Exploring a nanobody interface with 8-oxo-dGTP diphosphatase

The starting design is a nanobody modelled against 8-oxo-dGTP diphosphatase from Mycoplasmatota. Its CDR loops and two framework phenylalanines cover a helical patch and the neighboring strands and loops. All structures and binding outcomes here come from computed models of the complex, not from measurement.

Target sequence: MMIFKYTLVFIKCEDEILLINREKPSWMGRWNGIGGRIEDGETPDECAKRELFEETGMVVDDLQCLAKVGWIISDDYETLGGMYCYLGEIDHSKKIHTPVKTDEGIIDWKKISWIMDEENTGIPDNIPTFLPGMLVGDYKTYLCKYLHKFDLLGETIEHSLEFPDIKIK

Starting nanobody: QVQLVESGGGLVQAGGSLRLSCTASGRTFSIFIMAWFRQAPGKEREFLATVFWANGRAYYMDSVKGRFTISRDKGKNTVYLQMDSLKPEDTAVYYCTAVLANVPGGQYWGQGTQVTVSS

Here is the predicted structure of the unmutated complex.
Amino acid sequence: MMIFKYTLVFIKCEDEILLINREKPSWMGRWNGIGGRIEDGETPDECAKRELFEETGMVVDDLQCLAKVGWIISDDYETLGGMYCYLGEIDHSKKIHTPVKTDEGIIDWKKISWIMDEENTGIPDNIPTFLPGMLVGDYKTYLCKYLHKFDLLGETIEHSLEFPDIKIK
Amino acid sequence: QVQLVESGGGLVQAGGSLRLSCTASGRTFSIFIMAWFRQAPGKEREFLATVFWANGRAYYMDSVKGRFTISRDKGKNTVYLQMDSLKPEDTAVYYCTAVLANVPGGQYWGQGTQVTVSS
């Protein structure tokens, strides 16, 4: 039933977003949003808040789900998956000091201009596709198509919420 | 409070060009992003393009990439949308929006300007 099994959380302070570079597979080696897998009995909102607290110690009550991002690899529907994407905003007085080593990796504030740079290979390729709409409040569901599991040529086609239902949990 | 005023809309023949402007004014504020949306009759509002205020970098939705150019003038607190190779399906009310850098949730909208592209 639910193909959106993950959450991704961006916390924005002014022109920066708090990202994590995880030290272990599967998402190792690139700076990504806070987040993780939705647990049994947990809503996406609950997961987003839990992951934010676990990975950063932060509590932000006004997390907004501003995108859903699905993926498919080689048009193979068995690879179909996705995440709920959240944006929270804090003022400078609540900004935690970084970089900080955590159990999951290193967290650090990154300039959005750096995140959006077309030459940047330090972030997942799909973030520049969906982040701009989130920043201006344009909610959409995106489908990113990949040729190979670790490559991309992520292609965002916003459209439809007509993803196949699949049995989960 | 910030006010946004769009201008530059009007009637134009297909294949023609228009340049929209949107000027932000108000008490002390810092712009993070400005963006253009449009809404055609009977359709949902469509995000078109955005420009990051500090460095002027622009991002475009596929529907307008290659035909529209967003830019900004920091000294005038103004964002522009240069629209080239206009088509009848570009007919809409065009809205600008600004997201402020140091006011969480601080986003403001203009009143819109009509663009009509005749065939």
């Amino acid at each position: 039933m639910m193909i959106f099994k993950y959450t991704l959380v961006f916390i924005k302070c002014e022109d920066e977003i708090l990202l994590i570079n995880r030290e272990k597979p599967s998402w190792m080696g690139r700076w990504n949003g806070i987040g993780g897998r939705i647990e049994d009995g947990e809503t996406p909102d609950e997961c987003a808040k839990r992951e934010l607290f676990e990975e950063t110690g932060m509590v932000v009550d006004d997390l907004q789900c501003l995108a859903k991002v699905g993926w498919i690899i080689s048009d193979d529907y068995e690879t179909l998956g996705g995440m709920y994407c959240y944006l929270g905003e804090i003022d400078h007085s609540k900004k935690i000091h970084t970089p900080v080593k955590t159990d999951e990796g290193i967290i650090d504030w990154k300039k959005i201009s750096w995140i959006m740079d077309e030459e940047n290979t330090g972030i997942p390729d799909n973030i520049p596709t969906f982040l701009p709409g989130m920043l201006v409040g344009d909610y959409k569901t995106y489908l990113c198509k990949y040729l190979h599991k670790f490559d991309l040529l992520g292609e965002t086609i916003e459209h439809s919420l007509e993803f196949p239902d699949i049995k989960i949990k | 409070q910030v006010q946004l005023v769009e201008s530059g809309g009007g009637l134009v023949q297909a294949g023609g060009s228009l340049r929209l402007s949107c000027t932000a004014s108000g008490r002390t504020f810092s712009i993070f992003i400005m963006a253009w949306f449009r809404q055609a009759p009977g359709k949902e509002r469509e995000f078109l393009a955005t420009v990051f205020w500090a460095n002027g970098r622009a991002y475009y939705m596929d529907s307008v990439k290659g035909r529209f150019t967003i830019s900004r003038d920091k000294g005038k607190n103004t964002v522009y949308l240069q629209m080239d190779s206009l088509k009848p399906e570009d007919t809409a009310v065009y809205y600008c929006t600004a997201v402020l850098a140091n006011v969480p949730g601080g986003q403001y909208w203009g009143q819109g300007t009509q663009v009509t592209v005749s065939s």

Numbering is sequential along each chain, with no antibody scheme. Binder Ile33, Phe37, Phe47 and Val99 gather around target Val136, while CDR2 lies by target Met116 and Asp117 and CDR3 reaches target Glu89. Each candidate mutates the working design, the best so far, and is compared with it.

Binder Ile33 in CDR1 rests against target Leu135 and Val136. What does Ile33 to Thr do?

Prediction: The candidate ranks far worse and has no reliable pose. A smaller side chain with a hydroxyl probably suits this hydrophobic patch poorly.

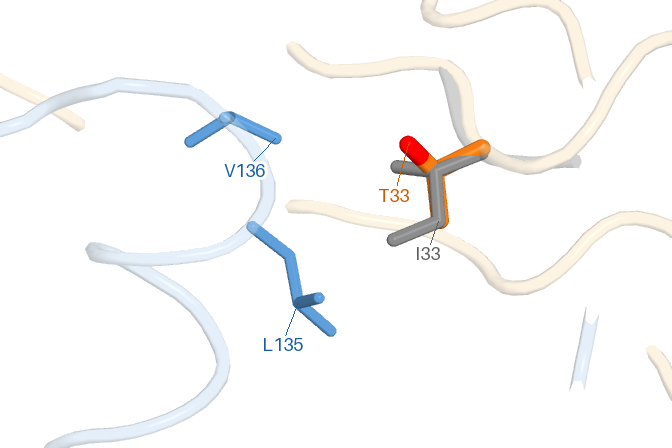
Ile33 to Thr, overlaid on the earlier pose near Leu135 and Val136, with the old side chain gray, the new orange and target residues blue. Each close-up shows one of several predicted models, with close polar atoms joined by dashes; some don't hold up in repeat predictions, and the text doesn't count them.

Binder Phe32 in CDR1 touches target Lys12, Asp15, Ile112 and Leu135, and Gln107 in CDR3 hydrogen-bonds to the target's Val136 backbone. How do Phe32 to Leu and Gln107 to Thr fare together?

Prediction: Predicted affinity decreases. Leu32 retains only Asp15 and Ile112, and Thr107 grazes Leu135 and Val136 without the hydrogen bond. Binder Arg57 replaces Tyr59 in bonding to the target's Met116 backbone. Either shorter side chain could be responsible.

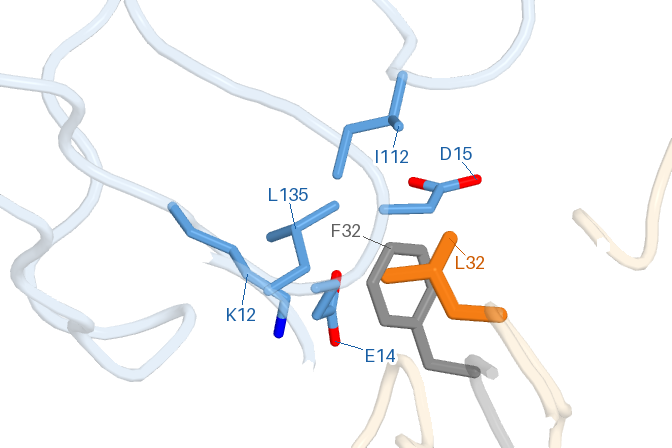
Phe32 to Leu near target Lys12, Asp15, Ile112 and Leu135.

In CDR2, binder Arg57 forms a salt bridge with target Asp117, while Tyr59 lies against target Met116 and hydrogen-bonds to its backbone. What follows from Arg57 to Asn with Tyr59 to Met?

Prediction: The model finds binding much less likely and cannot place the nanobody confidently. The positive charge and the hydroxyl disappear together, so their effects cannot be separated.

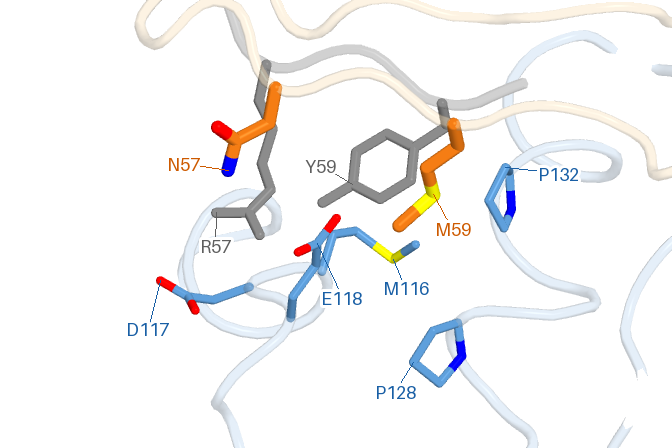
Arg57 to Asn and Tyr59 to Met near target Met116 and Asp117.

What about Gln107 to Met alone, at the binder residue that bonds to the target's Val136 backbone?

Prediction: Predicted binding is sharply reduced, with no dependable pose. Methionine is similar in length but lacks the amide, suggesting that the hydrogen bond matters.

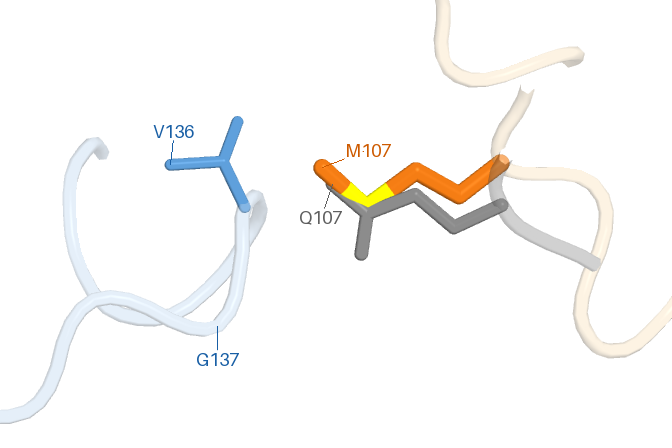
Gln107 to Met near target Val136 and Gly137.

Binder Gly105 in CDR3 makes a backbone hydrogen bond with target Glu89. What if Gly105 to Thr accompanies Arg57 to Ile, at the partner of target Asp117?

Prediction: The pair ranks far worse, and its placement is uncertain. Isoleucine cannot form the salt bridge, and threonine may crowd the loop; either could explain it.

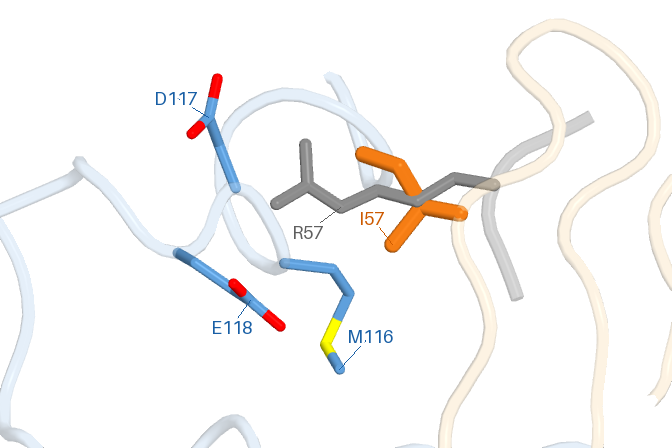
Arg57 to Ile near target Met116, Asp117 and Glu118.

Binder Val99 in CDR3 contacts target Val136. What is the effect of Val99 to Leu?

Prediction: Predicted affinity drops steeply, and no convincing pose emerges. Both residues are hydrophobic, so leucine's different shape may be the difficulty.

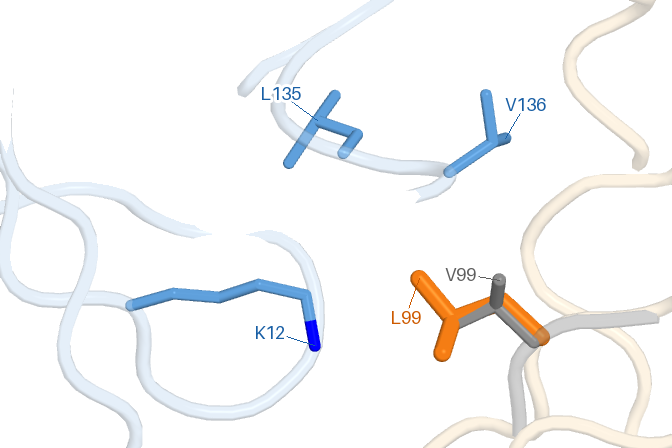
Val99 to Leu near target Lys12, Leu135 and Val136.

How does Arg57 to Tyr, by itself, fare at the binder's salt bridge to target Asp117?

Prediction: It is far less likely to bind, by the model, which settles on no pose. All three uncharged replacements tried here accompany large losses, consistent with a preference for positive charge.

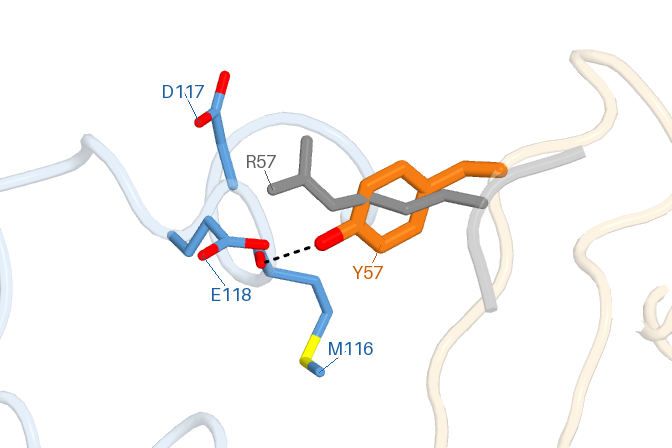
Arg57 to Tyr near target Met116, Asp117 and Glu118.

The ring of binder Phe32 sits among target Lys12, Asp15, Ile112 and Leu135. What happens with Phe32 to Tyr?

Prediction: The ranking is far worse and the pose unreliable. The added hydroxyl may lack room or a bonding partner.

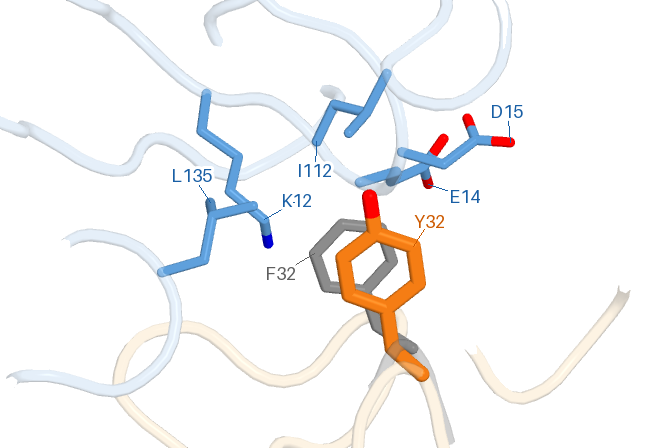
Phe32 to Tyr near target Lys12, Asp15, Ile112 and Leu135.

Binder Tyr59 meets target Met116 through both packing and a hydrogen bond. What does Tyr59 to Lys bring?

Prediction: Predicted binding is greatly reduced, without a trustworthy pose. Like methionine earlier, flexible lysine probably cannot replace a flat ring carrying a well-placed hydroxyl.

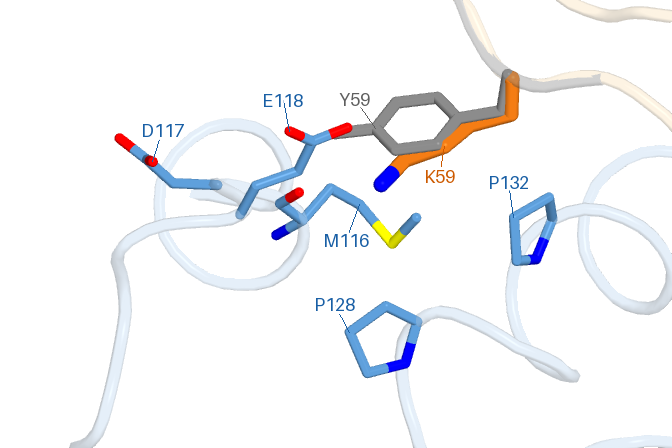
Tyr59 to Lys, overlaid on the earlier pose near target Met116, Pro128 and Pro132.

Binder Ala54 in CDR2 has no consistent target contact, and Asn102 in CDR3 just brushes target Glu14. How do Ala54 to Asp and Asn102 to Lys compare?

Prediction: Predicted affinity increases, and this becomes the working design. Lys102 and binder Ala101 now lie against Glu14, Asp54 has no steady partner, and binder Phe32 loses target Leu135. Lysine plausibly suits the acidic loop, though neither mutation is tested alone.

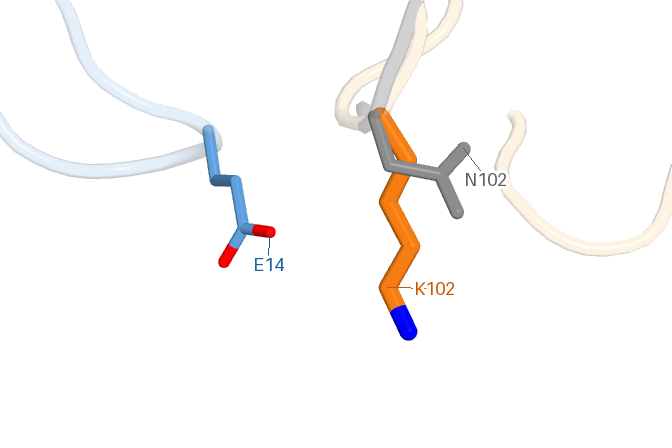
Asn102 to Lys near target Glu14.

Binder Phe52 in CDR2 leans on target Ile112, Met116 and Leu135. What comes of Phe52 to Leu?

Prediction: This ranks better and is carried forward. Leu52 touches target Ser113 instead, binder Phe32 regains Leu135, and binder Ala101 eases off target Glu14. The smaller side chain may let its neighbors settle, but the contacts alone do not explain the gain.

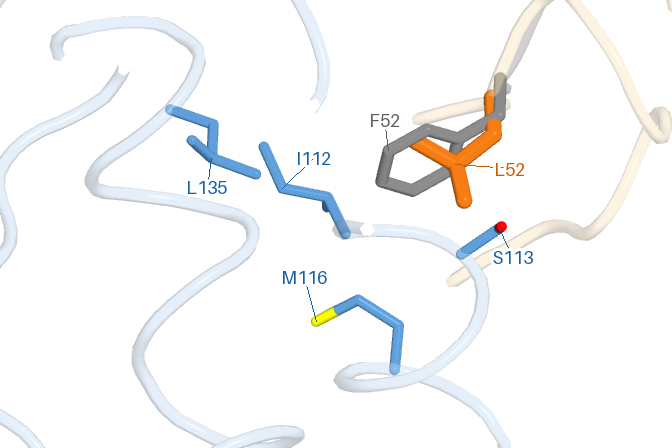
Phe52 to Leu near target Ile112, Ser113, Met116 and Leu135.

Binder Ile33 still meets target Leu135 and Val136. How does Ile33 to Thr fare in this background?

Prediction: Again the model finds binding much less likely. Thr33 only skims Val136, consistent with a poor match between a polar side chain and this patch.

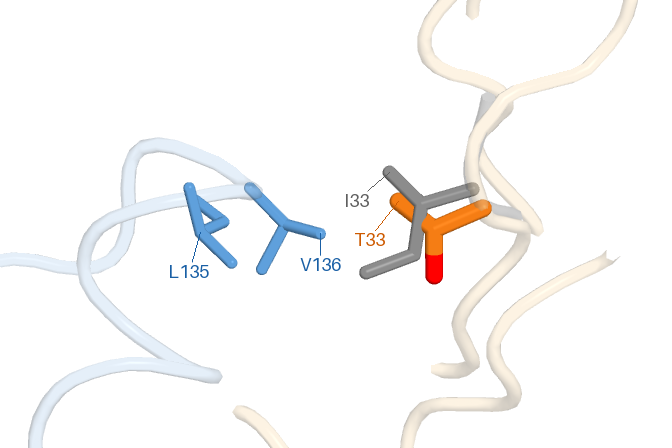
Ile33 to Thr near target Leu135 and Val136.

And Ile33 to Val, facing the same two target residues?

Prediction: Predicted binding is essentially unchanged, so Ile33 stays. Val33 also only skims Val136, while the salt bridge from binder Arg57 to target Asp117, having slipped in the working design, reappears. Valine and threonine are similar in size, which points to polarity as threonine's problem.

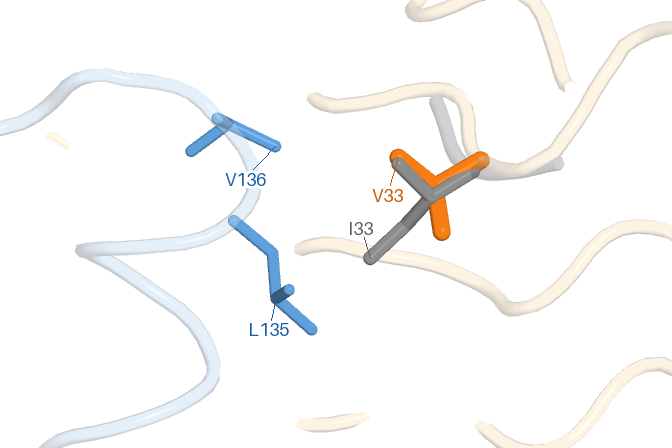
Ile33 to Val near target Leu135 and Val136.

Binder Thr50 in CDR2 lightly touches target Pro132 and Val136. What does Thr50 to Asp do?

Prediction: Predicted affinity falls sharply, leaving no secure pose. Burying a negative charge against these nonpolar residues is probably costly.

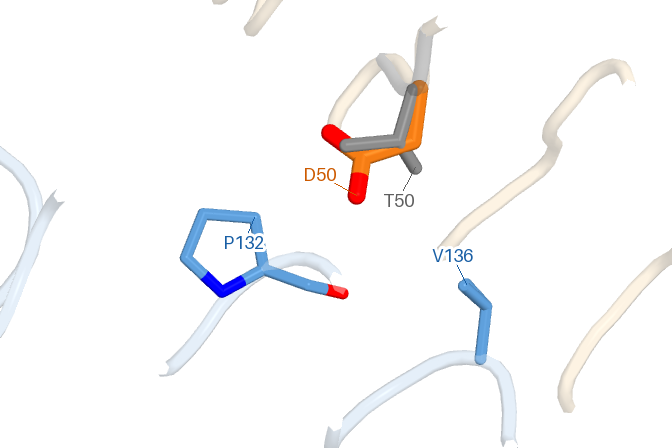
Thr50 to Asp, overlaid on the earlier pose near target Pro132 and Val136.

What happens with Gly105 to Ser, where the binder's backbone bonds to target Glu89?

Prediction: It ranks far worse. Ser105 makes no lasting contact, and binder Pro104 loses target Glu89 and Asp91, although binder Met61 picks up target Leu161. Together with the threonine result, this suggests the loop needs glycine's small size or backbone freedom.

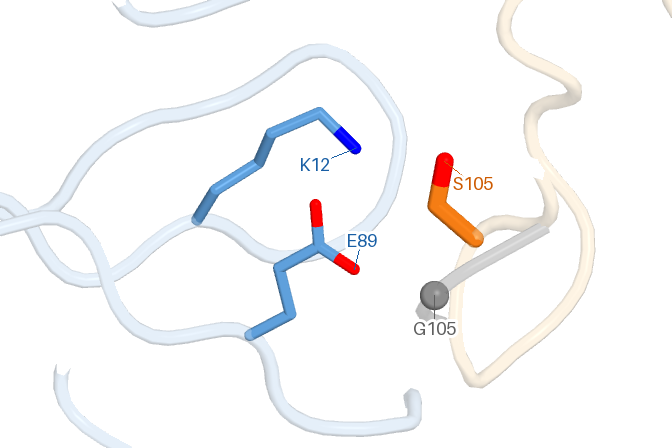
Gly105 to Ser near target Lys12 and Glu89.

Binder Ala35 in CDR1 sits against target Val136, and Ala101 in CDR3 is in faint contact with target Glu14. What follows from Ala35 to Gly with Ala101 to Gly?

Prediction: Predicted binding is much reduced, and the pose is unresolved. Lost packing or a looser backbone could be the cause, at either position.

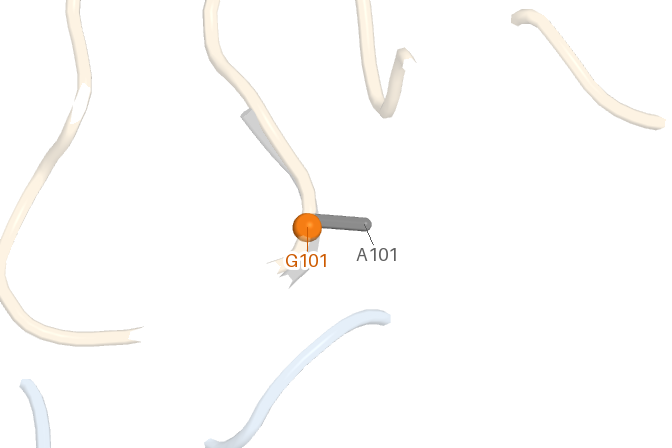
Ala101 to Gly, with no target residue close enough to draw.

Binder Phe32 spans target Lys12, Asp15, Ile112 and Leu135, while Val99 meets target Val136. How do Phe32 to Asn and Val99 to Met fare?

Prediction: The pair ranks worse. Asn32 trades the ring's packing for a hydrogen bond to the target's Glu14 backbone. Met99 keeps Val136, perhaps adapting more readily than leucine, but binder Ile33 loses it. New contacts from binder Leu52 to target Ile112 and binder Pro104 to target Ile90 apparently do not compensate, and neither mutation can be singled out.

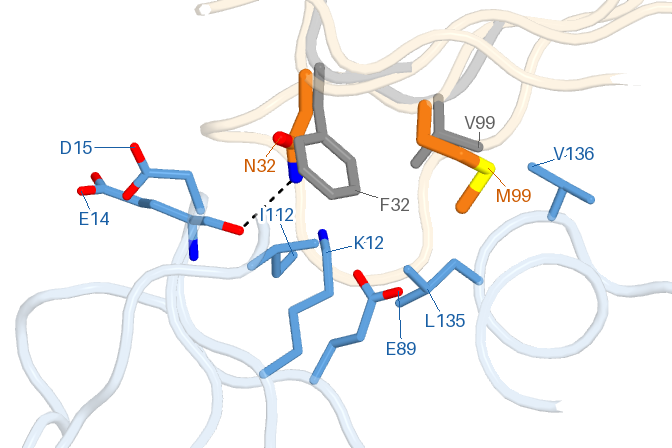
Phe32 to Asn and Val99 to Met near target Glu14, Ile112, Leu135 and Val136.

Binder Pro104 in CDR3 rests on target Glu89 and Asp91. What is the effect of Pro104 to Val?

Prediction: Predicted binding is improved, and the mutation is kept. Val104 holds both contacts and adds target Ile90, while binder Arg57 bridges to target Asp117 again. A branched hydrophobic side chain, free of proline's backbone constraint, may fit this strand more closely.

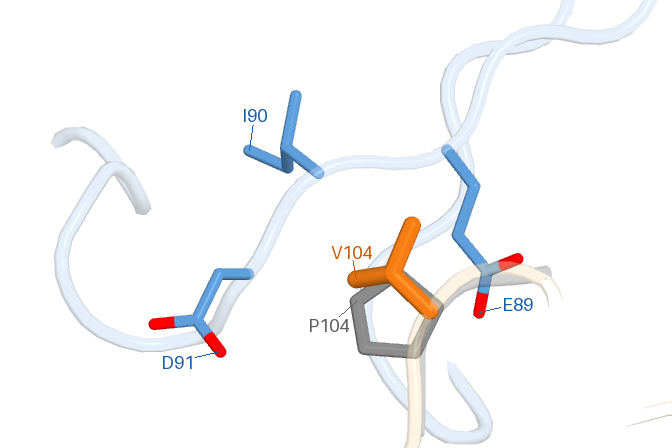
Pro104 to Val near target Glu89, Ile90 and Asp91.

The best design overall combines Phe52 to Leu, Ala54 to Asp, Asn102 to Lys and Pro104 to Val. It ranks far better than the start and has a confidently modelled interface.

Final nanobody: QVQLVESGGGLVQAGGSLRLSCTASGRTFSIFIMAWFRQAPGKEREFLATVLWDNGRAYYMDSVKGRFTISRDKGKNTVYLQMDSLKPEDTAVYYCTAVLAKVVGGQYWGQGTQVTVSS

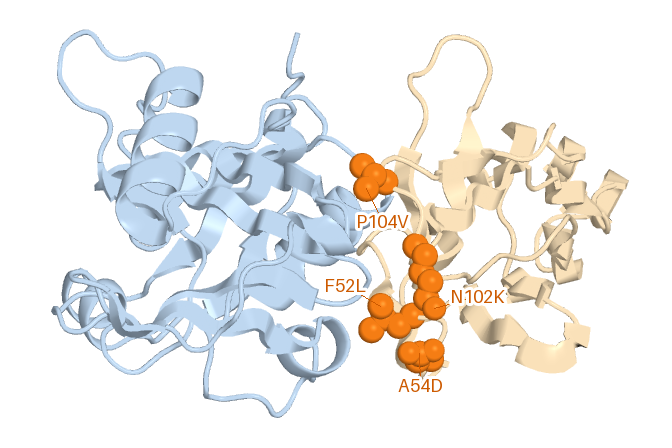
The final complex, with the target pale blue, the binder pale orange and side chains that differ from the start as orange spheres.

The predictions favor a close-fitting hydrophobic surface around target Leu135 and Val136: binder Phe32, Ile or Val at 33, Ala35 and Val99, alongside the unvaried Phe37 and Phe47. Around it, they favor binder Arg57 for target Asp117, Tyr59 and Gln107 for the target backbone at Met116 and Val136, and Gly105 for target Glu89. Leucine is preferred to phenylalanine at binder position 52, and valine to proline at 104. Binder Lys102 near target Glu14 is supported only jointly with Asp54, which ends up close to the like-charged target Asp15 and is not a demonstrated asset.

The models argue against a hydroxyl at binder position 32 or 33, a negative charge at 50, leucine at 99, a side chain at 105, and giving up the salt bridge and backbone hydrogen bonds that border the hydrophobic center.